Target, a putative adenylate kinase from Methanosarcina mazei: MLIGLTGTPGTGKTSVSKLLEKRRGWKVVYLNDLIKEEHLYSEVDEERDSVIADMELIRERLSGILEEEKGQHAEKAKVNGEEKENITIIESHLAHYITDIVIVLRAYPPELKKRLEKRGYSEEKINENAEAESIDLILAEAFEWCKKVFEVNTTGRTAEETLGDVEKIIDYILAGKENELQEYIPGSLDWIDSVP

Starting antibody Fv (heavy chain H: and light chain L:, each numbered sequentially; unprefixed residues are the target's): VH: EVQLVQSGAEVKKPGASVKVSCKASGYTFTDYAIHWVRQAPGQGLEWIGWINAGNGNTKYSQKFKGRATLTADTSTSTAYLELSSLRSEDTAVYYCARGTYYKPFDYWGQGTLVTVSS VL: DIVMTQSPDSLAVSLGERATINCKSSQSVLYSSNNKNYLAWYQQKPGQPPKLLIYWASTRESGVPDRFSGSGSGTDFTLTISSLQAEDVAVYYCQQYYRTPTFGQGTKVEIK

Here is the predicted structure of the unmutated complex.
Amino acid sequence: MLIGLTGTPGTGKTSVSKLLEKRRGWKVVYLNDLIKEEHLYSEVDEERDSVIADMELIRERLSGILEEEKGQHAEKAKVNGEEKENITIIESHLAHYITDIVIVLRAYPPELKKRLEKRGYSEEKINENAEAESIDLILAEAFEWCKKVFEVNTTGRTAEETLGDVEKIIDYILAGKENELQEYIPGSLDWIDSVP
Amino acid sequence: EVQLVQSGAEVKKPGASVKVSCKASGYTFTDYAIHWVRQAPGQGLEWIGWINAGNGNTKYSQKFKGRATLTADTSTSTAYLELSSLRSEDTAVYYCARGTYYKPFDYWGQGTLVTVSS
Amino acid sequence: DIVMTQSPDSLAVSLGERATINCKSSQSVLYSSNNKNYLAWYQQKPGQPPKLLIYWASTRESGVPDRFSGSGSGTDFTLTISSLQAEDVAVYYCQQYYRTPTFGQGTKVEIK
């Protein structure tokens, strides 16, 4: 089972993913690192010191990772006598382009600005990400083409508190109880006026 | 091979409603959004809204909120636009179009002319 | 809403000559984190639905001839037809999909 953990840069995706991996032992693919390490991009934008991701190369590579995970999971299930579904989490602000089930982390744009400042982002990048968050860019994209979308507000919360929400969402999905997750239904946040 | 086939032309009076259908074939209907766009005679293109055929989520242009209703029937691979409280300025060709995360509107229906006259 | 303004409204170009259509958005449609400009170009011939030519500002749709190219970033975009053919007579629209989709008013291209 492939689950996307997405959100605007600065919403805590990486911190939560590391905690999930440590606490639950679920496989996490850090997609931005994978793109760079395996050259899953079509060109380099030297002005922005970034790469232009190639989504077709990314899908092909992830298909291979999932086949490898299925083989390892099947061997593990035979040895342990357990019938557990294999979980792979895709961590990226691009994850909702390649997953059917996605958890979208959200942050109040002024707080997001402060988080990005601490990470050393340029003022231009900080303002662009705060604007994207204020217009629900990633959430709106997820709504348009993902089959299941969950929203988690990280504003004023620790990574451990956010982890608790993400763990609950995944555990309910594994139990077939995701329809009971009323508190994570998208669309309750409206921050358009938070950015001038 | 991808096709979006729309229902035929409609003539309506002001205050009535119209329901336009868009039958999809040649792809997995539930994997894509269906957008609705209209074009008044001699005018440009105006976006109405979209429906995610996989989960039923919708978004509407602010202009059409409260008058437009988008639905999808996965058993027939058909999307619907219903527009209520019609006015003469709603006279237009109505298009359905398939959208993806990276290609907005890569396939379009043939269009449905809706004429609103008193 | 993001307003899309095209120029010119109409353009007459001799066969084999270069046609240039400009599109301006009222706000940036570039999201620098994914390095994508949320801009598309469409061709519409009389009595037909629009046809996608360009997405992501510069990526040509499959089956679209090499003479069509898109360029620009942020708020300023250009569609170029390097050598106009008879079948290129149409109205051309730019469209942003960064927010609620909006279209330019269209540019009619004719043969001089």

All structures and effects on binding here are computed predictions, not measurements.

Would the variant with H:H35Y, H:Y101I, L:L30W and L:Y31T hurt the binder's grip on the target?

Prediction: Yes, it would probably weaken binding. Neither it nor the starting design settles into a reliable pose, so contacts cannot explain why.

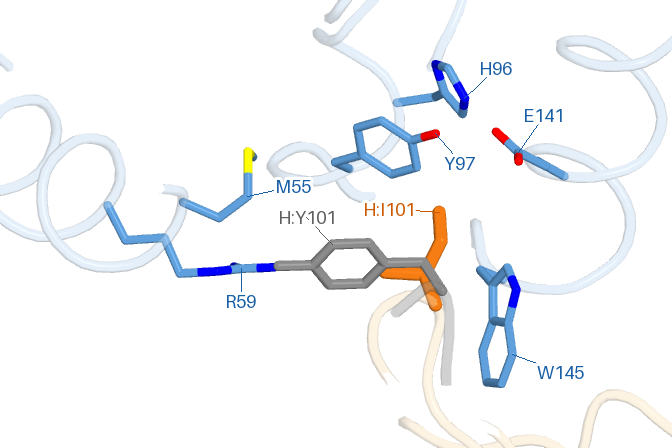
H:Y101I is shown with the old side chain gray, the new one orange, and target residues including R59, Y97 and W145 blue. In every panel, a dashed line is a polar contact in that particular model; only those that persist from model to model count as bonds in the text.

How does the variant with L:L30K, L:N34M, L:Y38F and L:Y98F bind compared with the starting design?

Prediction: It probably binds more weakly. Its placement is again too uncertain to interpret.

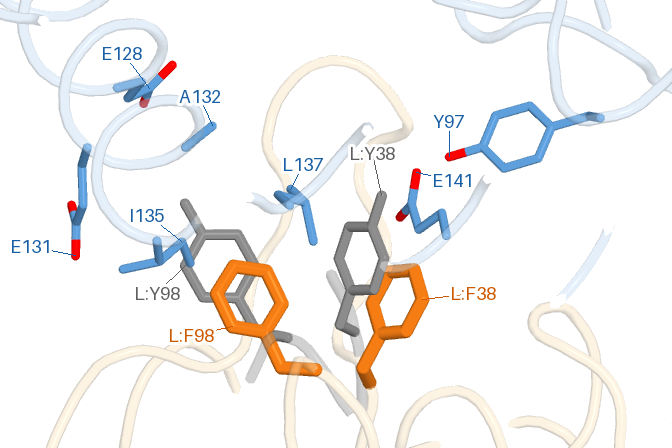
L:Y98F and L:Y38F are shown with target I135, L137 and E141.

For L:S33R with L:R99S, which way, if any, does binding move?

Prediction: Probably downward. No dependable interface emerges, and the starting design remains the best so far.

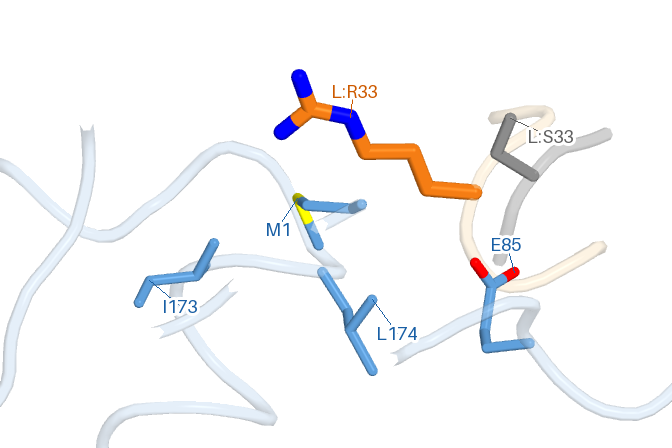
L:S33R is shown near target E85, I173 and L174, with the old binder overlaid on the new pose.

Do H:D31S, H:A33S, L:N34H and L:R99S compromise recognition of the target?

Prediction: No, recognition improves greatly, making this the best design so far. A defined pose appears, in which H:S33 hydrogen-bonds to E144. In CDR-L1, L:H34 lies against H93 and L94 and hydrogen-bonds to Y97 and the H93 backbone. H:S31 and L:S99 make no lasting contact. The new polar bonds may anchor both chains, though no change is tested alone.

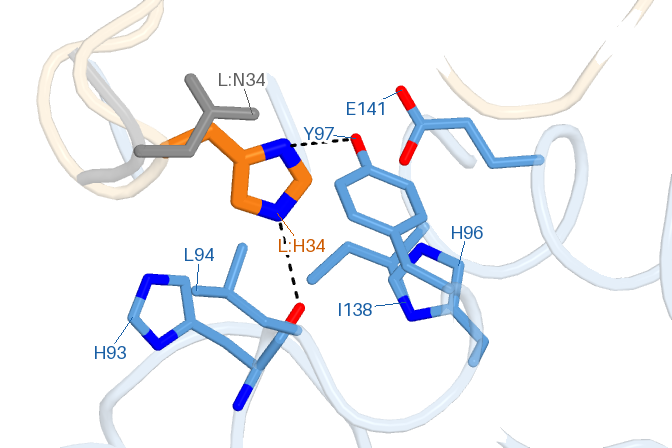
L:N34H is shown with target H93, L94 and Y97.

Would H:G99H with H:T100G loosen the binder's grip?

Prediction: Yes, binding would weaken sharply, and the pair is dropped. These CDR-H3 positions previously offered only a graze of W145 by H:T100, yet the pose becomes uncertain. Altered loop shape is a possible cause.

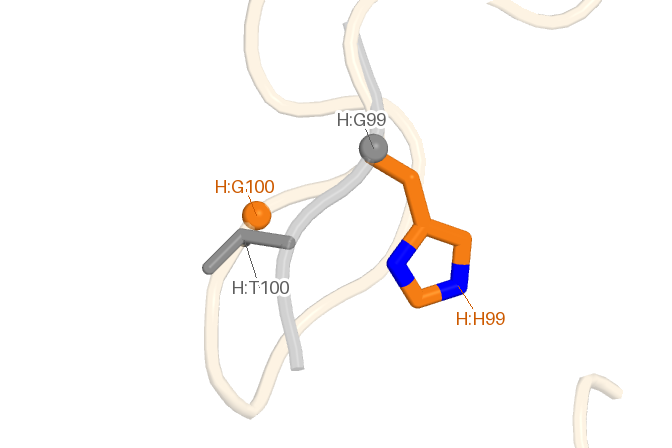
H:T100G and H:G99H are shown with the old binder overlaid on the new pose.

Describe how the variant with H:S33A, L:H34R and L:K36S binds compared with the best design so far.

Prediction: It binds more weakly and is discarded. H:A33 lacks the hydroxyl that bonded to E144, L:S36 loses a faint touch on I52, and L:Y31 leaves E128. L:R34 keeps the histidine's contacts and adds a salt bridge to E141, apparently too little to compensate.

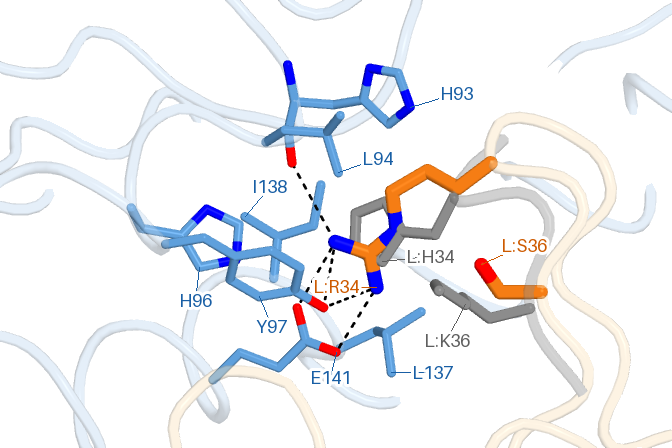
L:H34R and L:K36S are shown with target H93, Y97 and E141.

For H:Y101Q with L:S33Y, indicate the direction of any change in binding.

Prediction: Downward, so neither is kept. H:Q101 still meets W145 but loses the tyrosine's contacts with R59 and Y97. L:Y33 gains packing against P9 and H93 but gives up serine's hydrogen bond to N129. Either loss could be responsible.

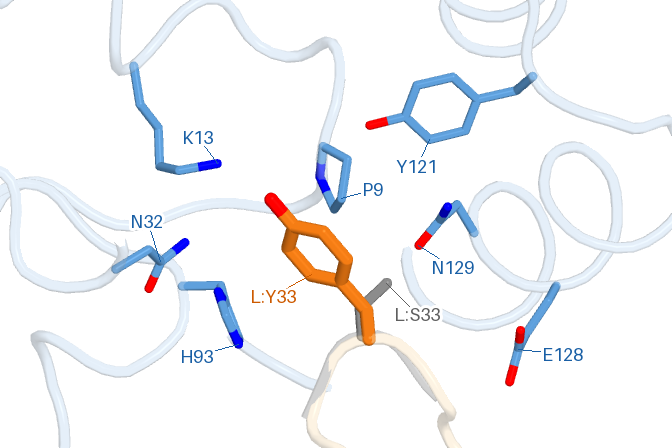
L:S33Y is shown with target P9, H93 and N129.

Do L:N35D and L:P101R compromise recognition?

Prediction: No, recognition is essentially unaffected, and neither is adopted. L:D35 trades hydrogen bonds to S50 and the V51 backbone for a salt bridge with R48. In CDR-L3, L:R101 pairs with E144, where proline had no stable contact. Gains and losses may cancel.

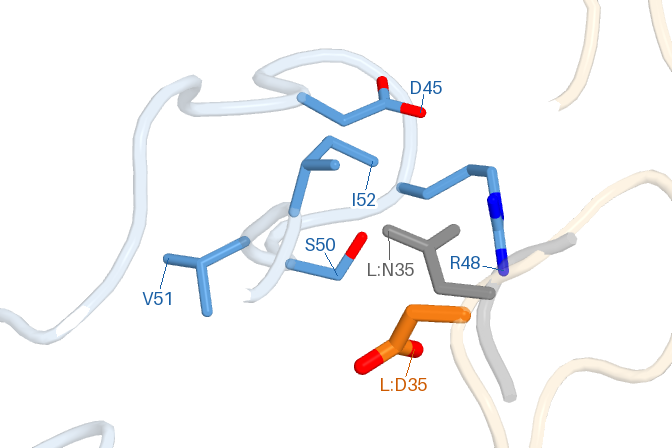
L:N35D is shown with target R48, S50 and V51.

Would H:S31D, H:T100S and L:P101R hurt the binder's grip?

Prediction: No, they would improve it, and all three carry forward. Two previously idle positions form salt bridges, H:D31 with K147 and L:R101 with E144, while H:S100 sits more closely against W145. Charge complementarity may help, but the credit cannot be divided.

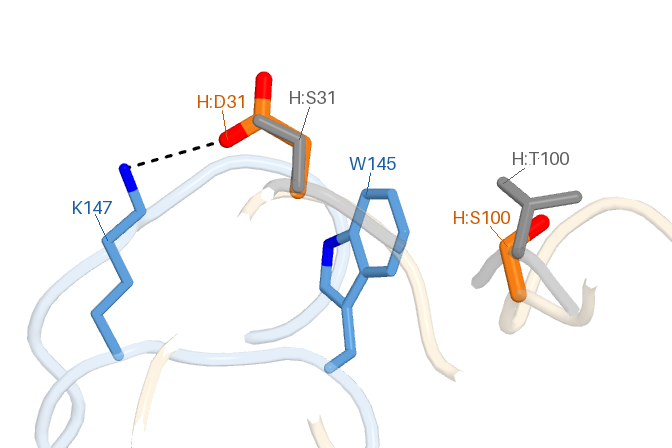
H:T100S and H:S31D are shown with target W145 and K147.

How does the variant with H:K103R and H:F105L compare with the best design so far?

Prediction: It binds about equally and is set aside. Neither CDR-H3 position engages the target consistently, before or after.

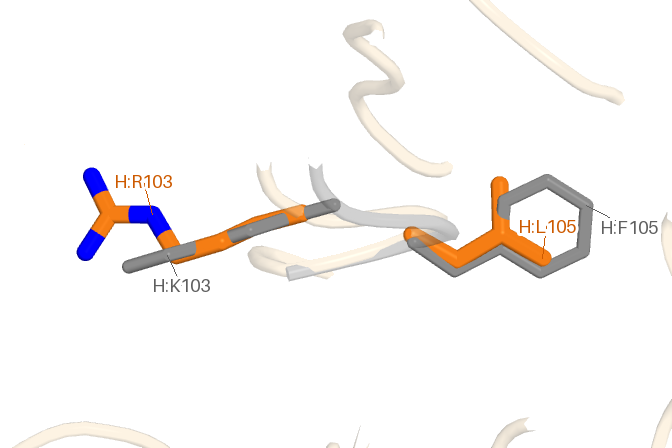
H:K103R and H:F105L are shown with no target residue close enough to draw.

Which way, if any, do H:D31Y, H:H35K, H:N57R and L:Y38V move binding?

Prediction: Steeply downward, and they are dropped. The replaced residues all made polar contacts: H:D31 with K147, H:H35 with E144, H:N57 with the F143 backbone, and L:Y38 with E141. No reliable pose remains, perhaps because so many anchors change together.

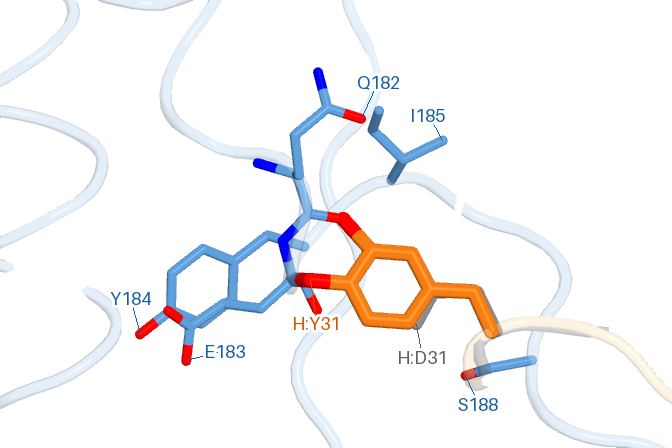
H:D31Y is shown near target E183, Y184 and I185, with the old binder overlaid on the new pose.

Do H:K103R, H:F105L and L:R101P compromise recognition?

Prediction: No, recognition is about the same, and the best design so far stands. Proline removes the L:R101 salt bridge to E144. Since the heavy-chain pair is neutral by itself, that bridge appears dispensable.

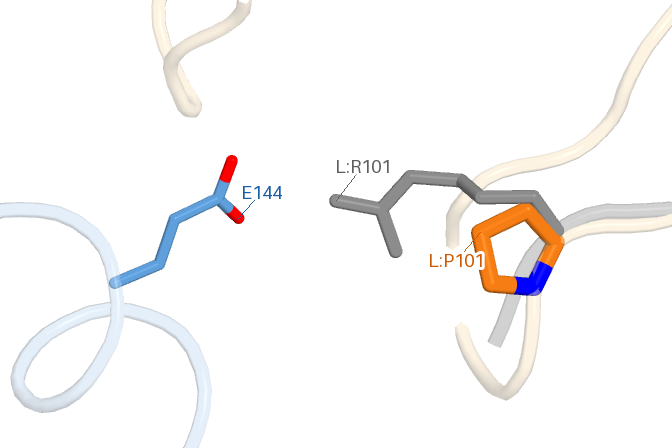
L:R101P is shown with target E144.

Would H:W50K, H:Y101E, L:Y31H and L:S33Y hurt the binder's grip?

Prediction: Yes, severely, so none is kept. Three aromatics are replaced: H:W50 against F143 and E144, H:Y101 against Y97 and W145, and L:Y31 against E128, N129, A132 and L137. The serine bonding to N129 also goes. The pose becomes unreliable, plausibly through lost packing.

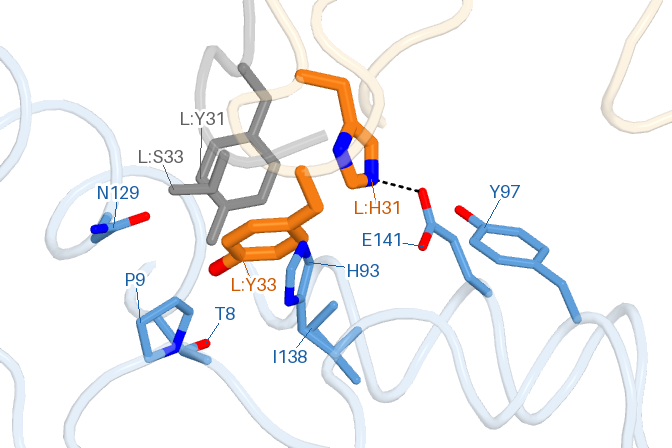
L:Y31H and L:S33Y are shown with target P9, H93 and N129.

Describe how the variant with H:G99R, H:S100G, H:Y101R, H:K103T and H:F105L binds compared with the best design so far.

Prediction: It binds slightly more tightly and takes over. H:R101 forms a salt bridge with D100 and hydrogen-bonds to the backbones of H96, Y97, T99 and W145, a site that seems suited to arginine's multiple donors. H:Y102 picks up the R59 bond that H:Y101 made. H:R99 pairs with E144, which glycine only brushed, and the H:G100 backbone bonds to W145. H:T103 and H:L105 stay out of contact. No single change is isolated.

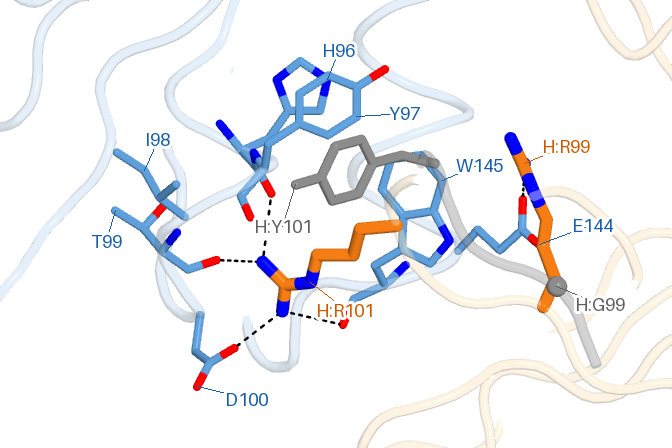
H:Y101R and H:G99R are shown with target Y97, D100, E144 and W145.

For L:Y31H alone, indicate the direction of any change in binding.

Prediction: Sharply downward, so tyrosine stays. Histidine still touches L137 but loses the hydrogen bond to N129 and the packing against N129 and A132. Nearby L:S33 also loses its N129 bond. This helical patch appears to need tyrosine's larger ring and the reach of its hydroxyl.

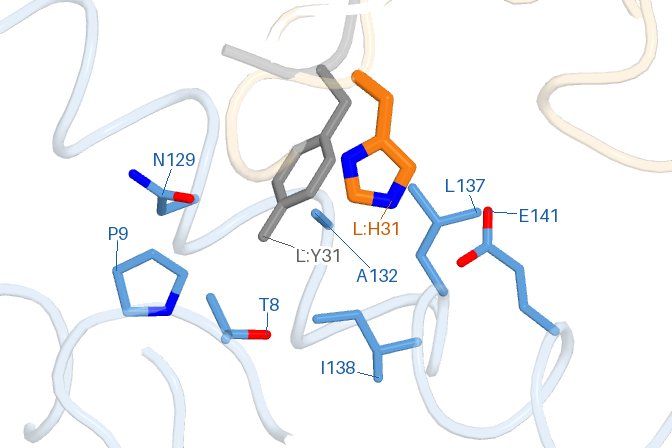
L:Y31H is shown with target N129, A132 and L137.

Do H:N57Y, H:K59Y and H:R99H compromise recognition?

Prediction: No, recognition improves slightly, and all three are kept. In CDR-H2, H:Y57 rests on F143 without asparagine's hydrogen bond, and H:Y59 newly reaches I192. H:H99 gives up the E144 salt bridge but stays against W145, bonding to it through its own backbone. Added nonpolar contact may outweigh the losses. H:H99 with H:G100 fared badly earlier, so that pair's effect seems to depend on its surroundings.

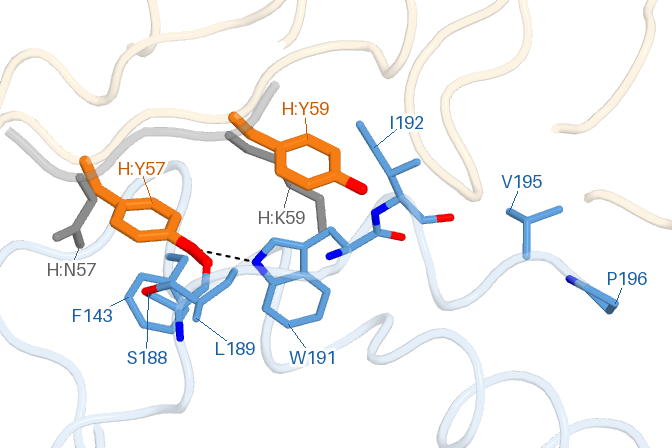
H:K59Y and H:N57Y are shown with target F143 and I192.

Would H:W50R with L:N35Y hurt the binder's grip?

Prediction: No, binding should hold steady, and neither is adopted. H:R50 retains tryptophan's contact with F143, adding a bond to that residue's backbone and a salt bridge to E144. L:Y35 exchanges contacts with R48, S50, V51 and I52 for ones with D49. The effects may offset each other.

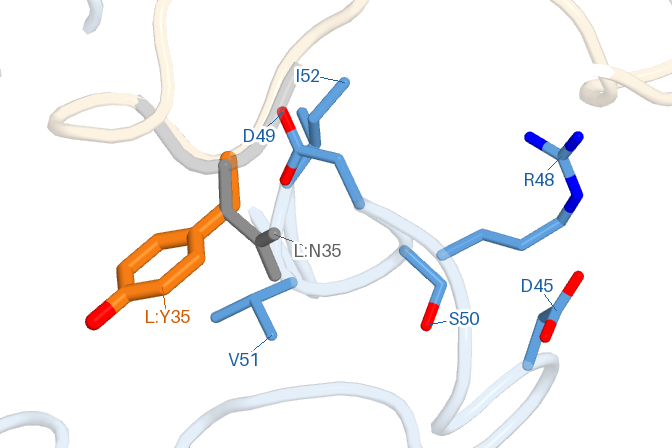
L:N35Y is shown with target R48, D49 and S50.

How does the L:S99A variant bind compared with the best design so far?

Prediction: It binds about as well, and serine is retained. Serine only skims I135 and V195, and alanine still skims I135, so the hydroxyl seems unimportant.

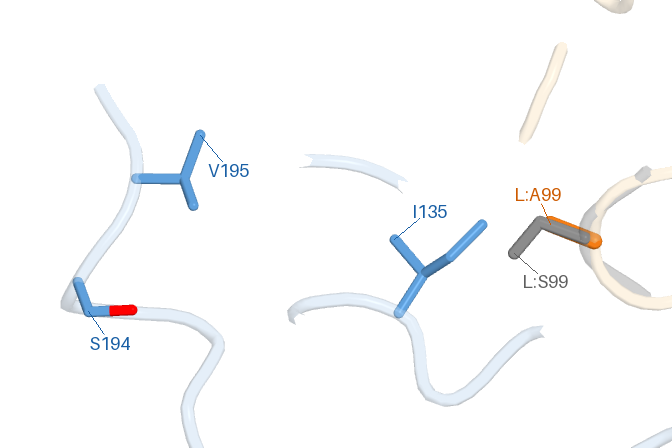
L:S99A is shown with target I135 and V195.

The best design overall is the variant that introduces H:N57Y, H:K59Y and H:R99H, predicted to bind far better than the start through a confidently modelled interface: VH: EVQLVQSGAEVKKPGASVKVSCKASGYTFTDYSIHWVRQAPGQGLEWIGWINAGNGYTYYSQKFKGRATLTADTSTSTAYLELSSLRSEDTAVYYCARHGRYTPLDYWGQGTLVTVSS VL: DIVMTQSPDSLAVSLGERATINCKSSQSVLYSSHNKNYLAWYQQKPGQPPKLLIYWASTRESGVPDRFSGSGSGTDFTLTISSLQAEDVAVYYCQQYYSTRTFGQGTKVEIK

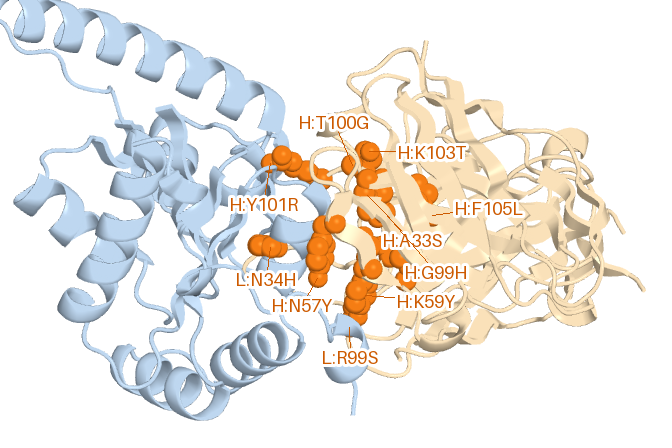
The final complex shows the target in pale blue, the binder in pale orange, and side chains differing from the start as orange spheres.

The predictions favor a binder that holds this target with CDR-L1 and the heavy-chain loops together. The clearest requirement is tyrosine at L:31, against N129, A132 and L137. Combined changes also support a small hydroxyl at L:33 for N129 and histidine at L:34 beside H93 and Y97, while L:Y38 bonds to E141.

On the heavy chain, they favor hydrogen-bonding side chains around E144 (H:S33, H:H35), aromatics over F143 and I192 (H:W50, H:Y57, H:Y59), an acid facing K147 (H:D31), and H:R101 facing D100, with H:Y102 reaching R59. H:103, H:105, L:99 and L:101 tolerate the alternatives tried. The predictions argue against shrinking L:Y31, replacing several aromatic or polar anchors at once, and assuming that another salt bridge will strengthen binding.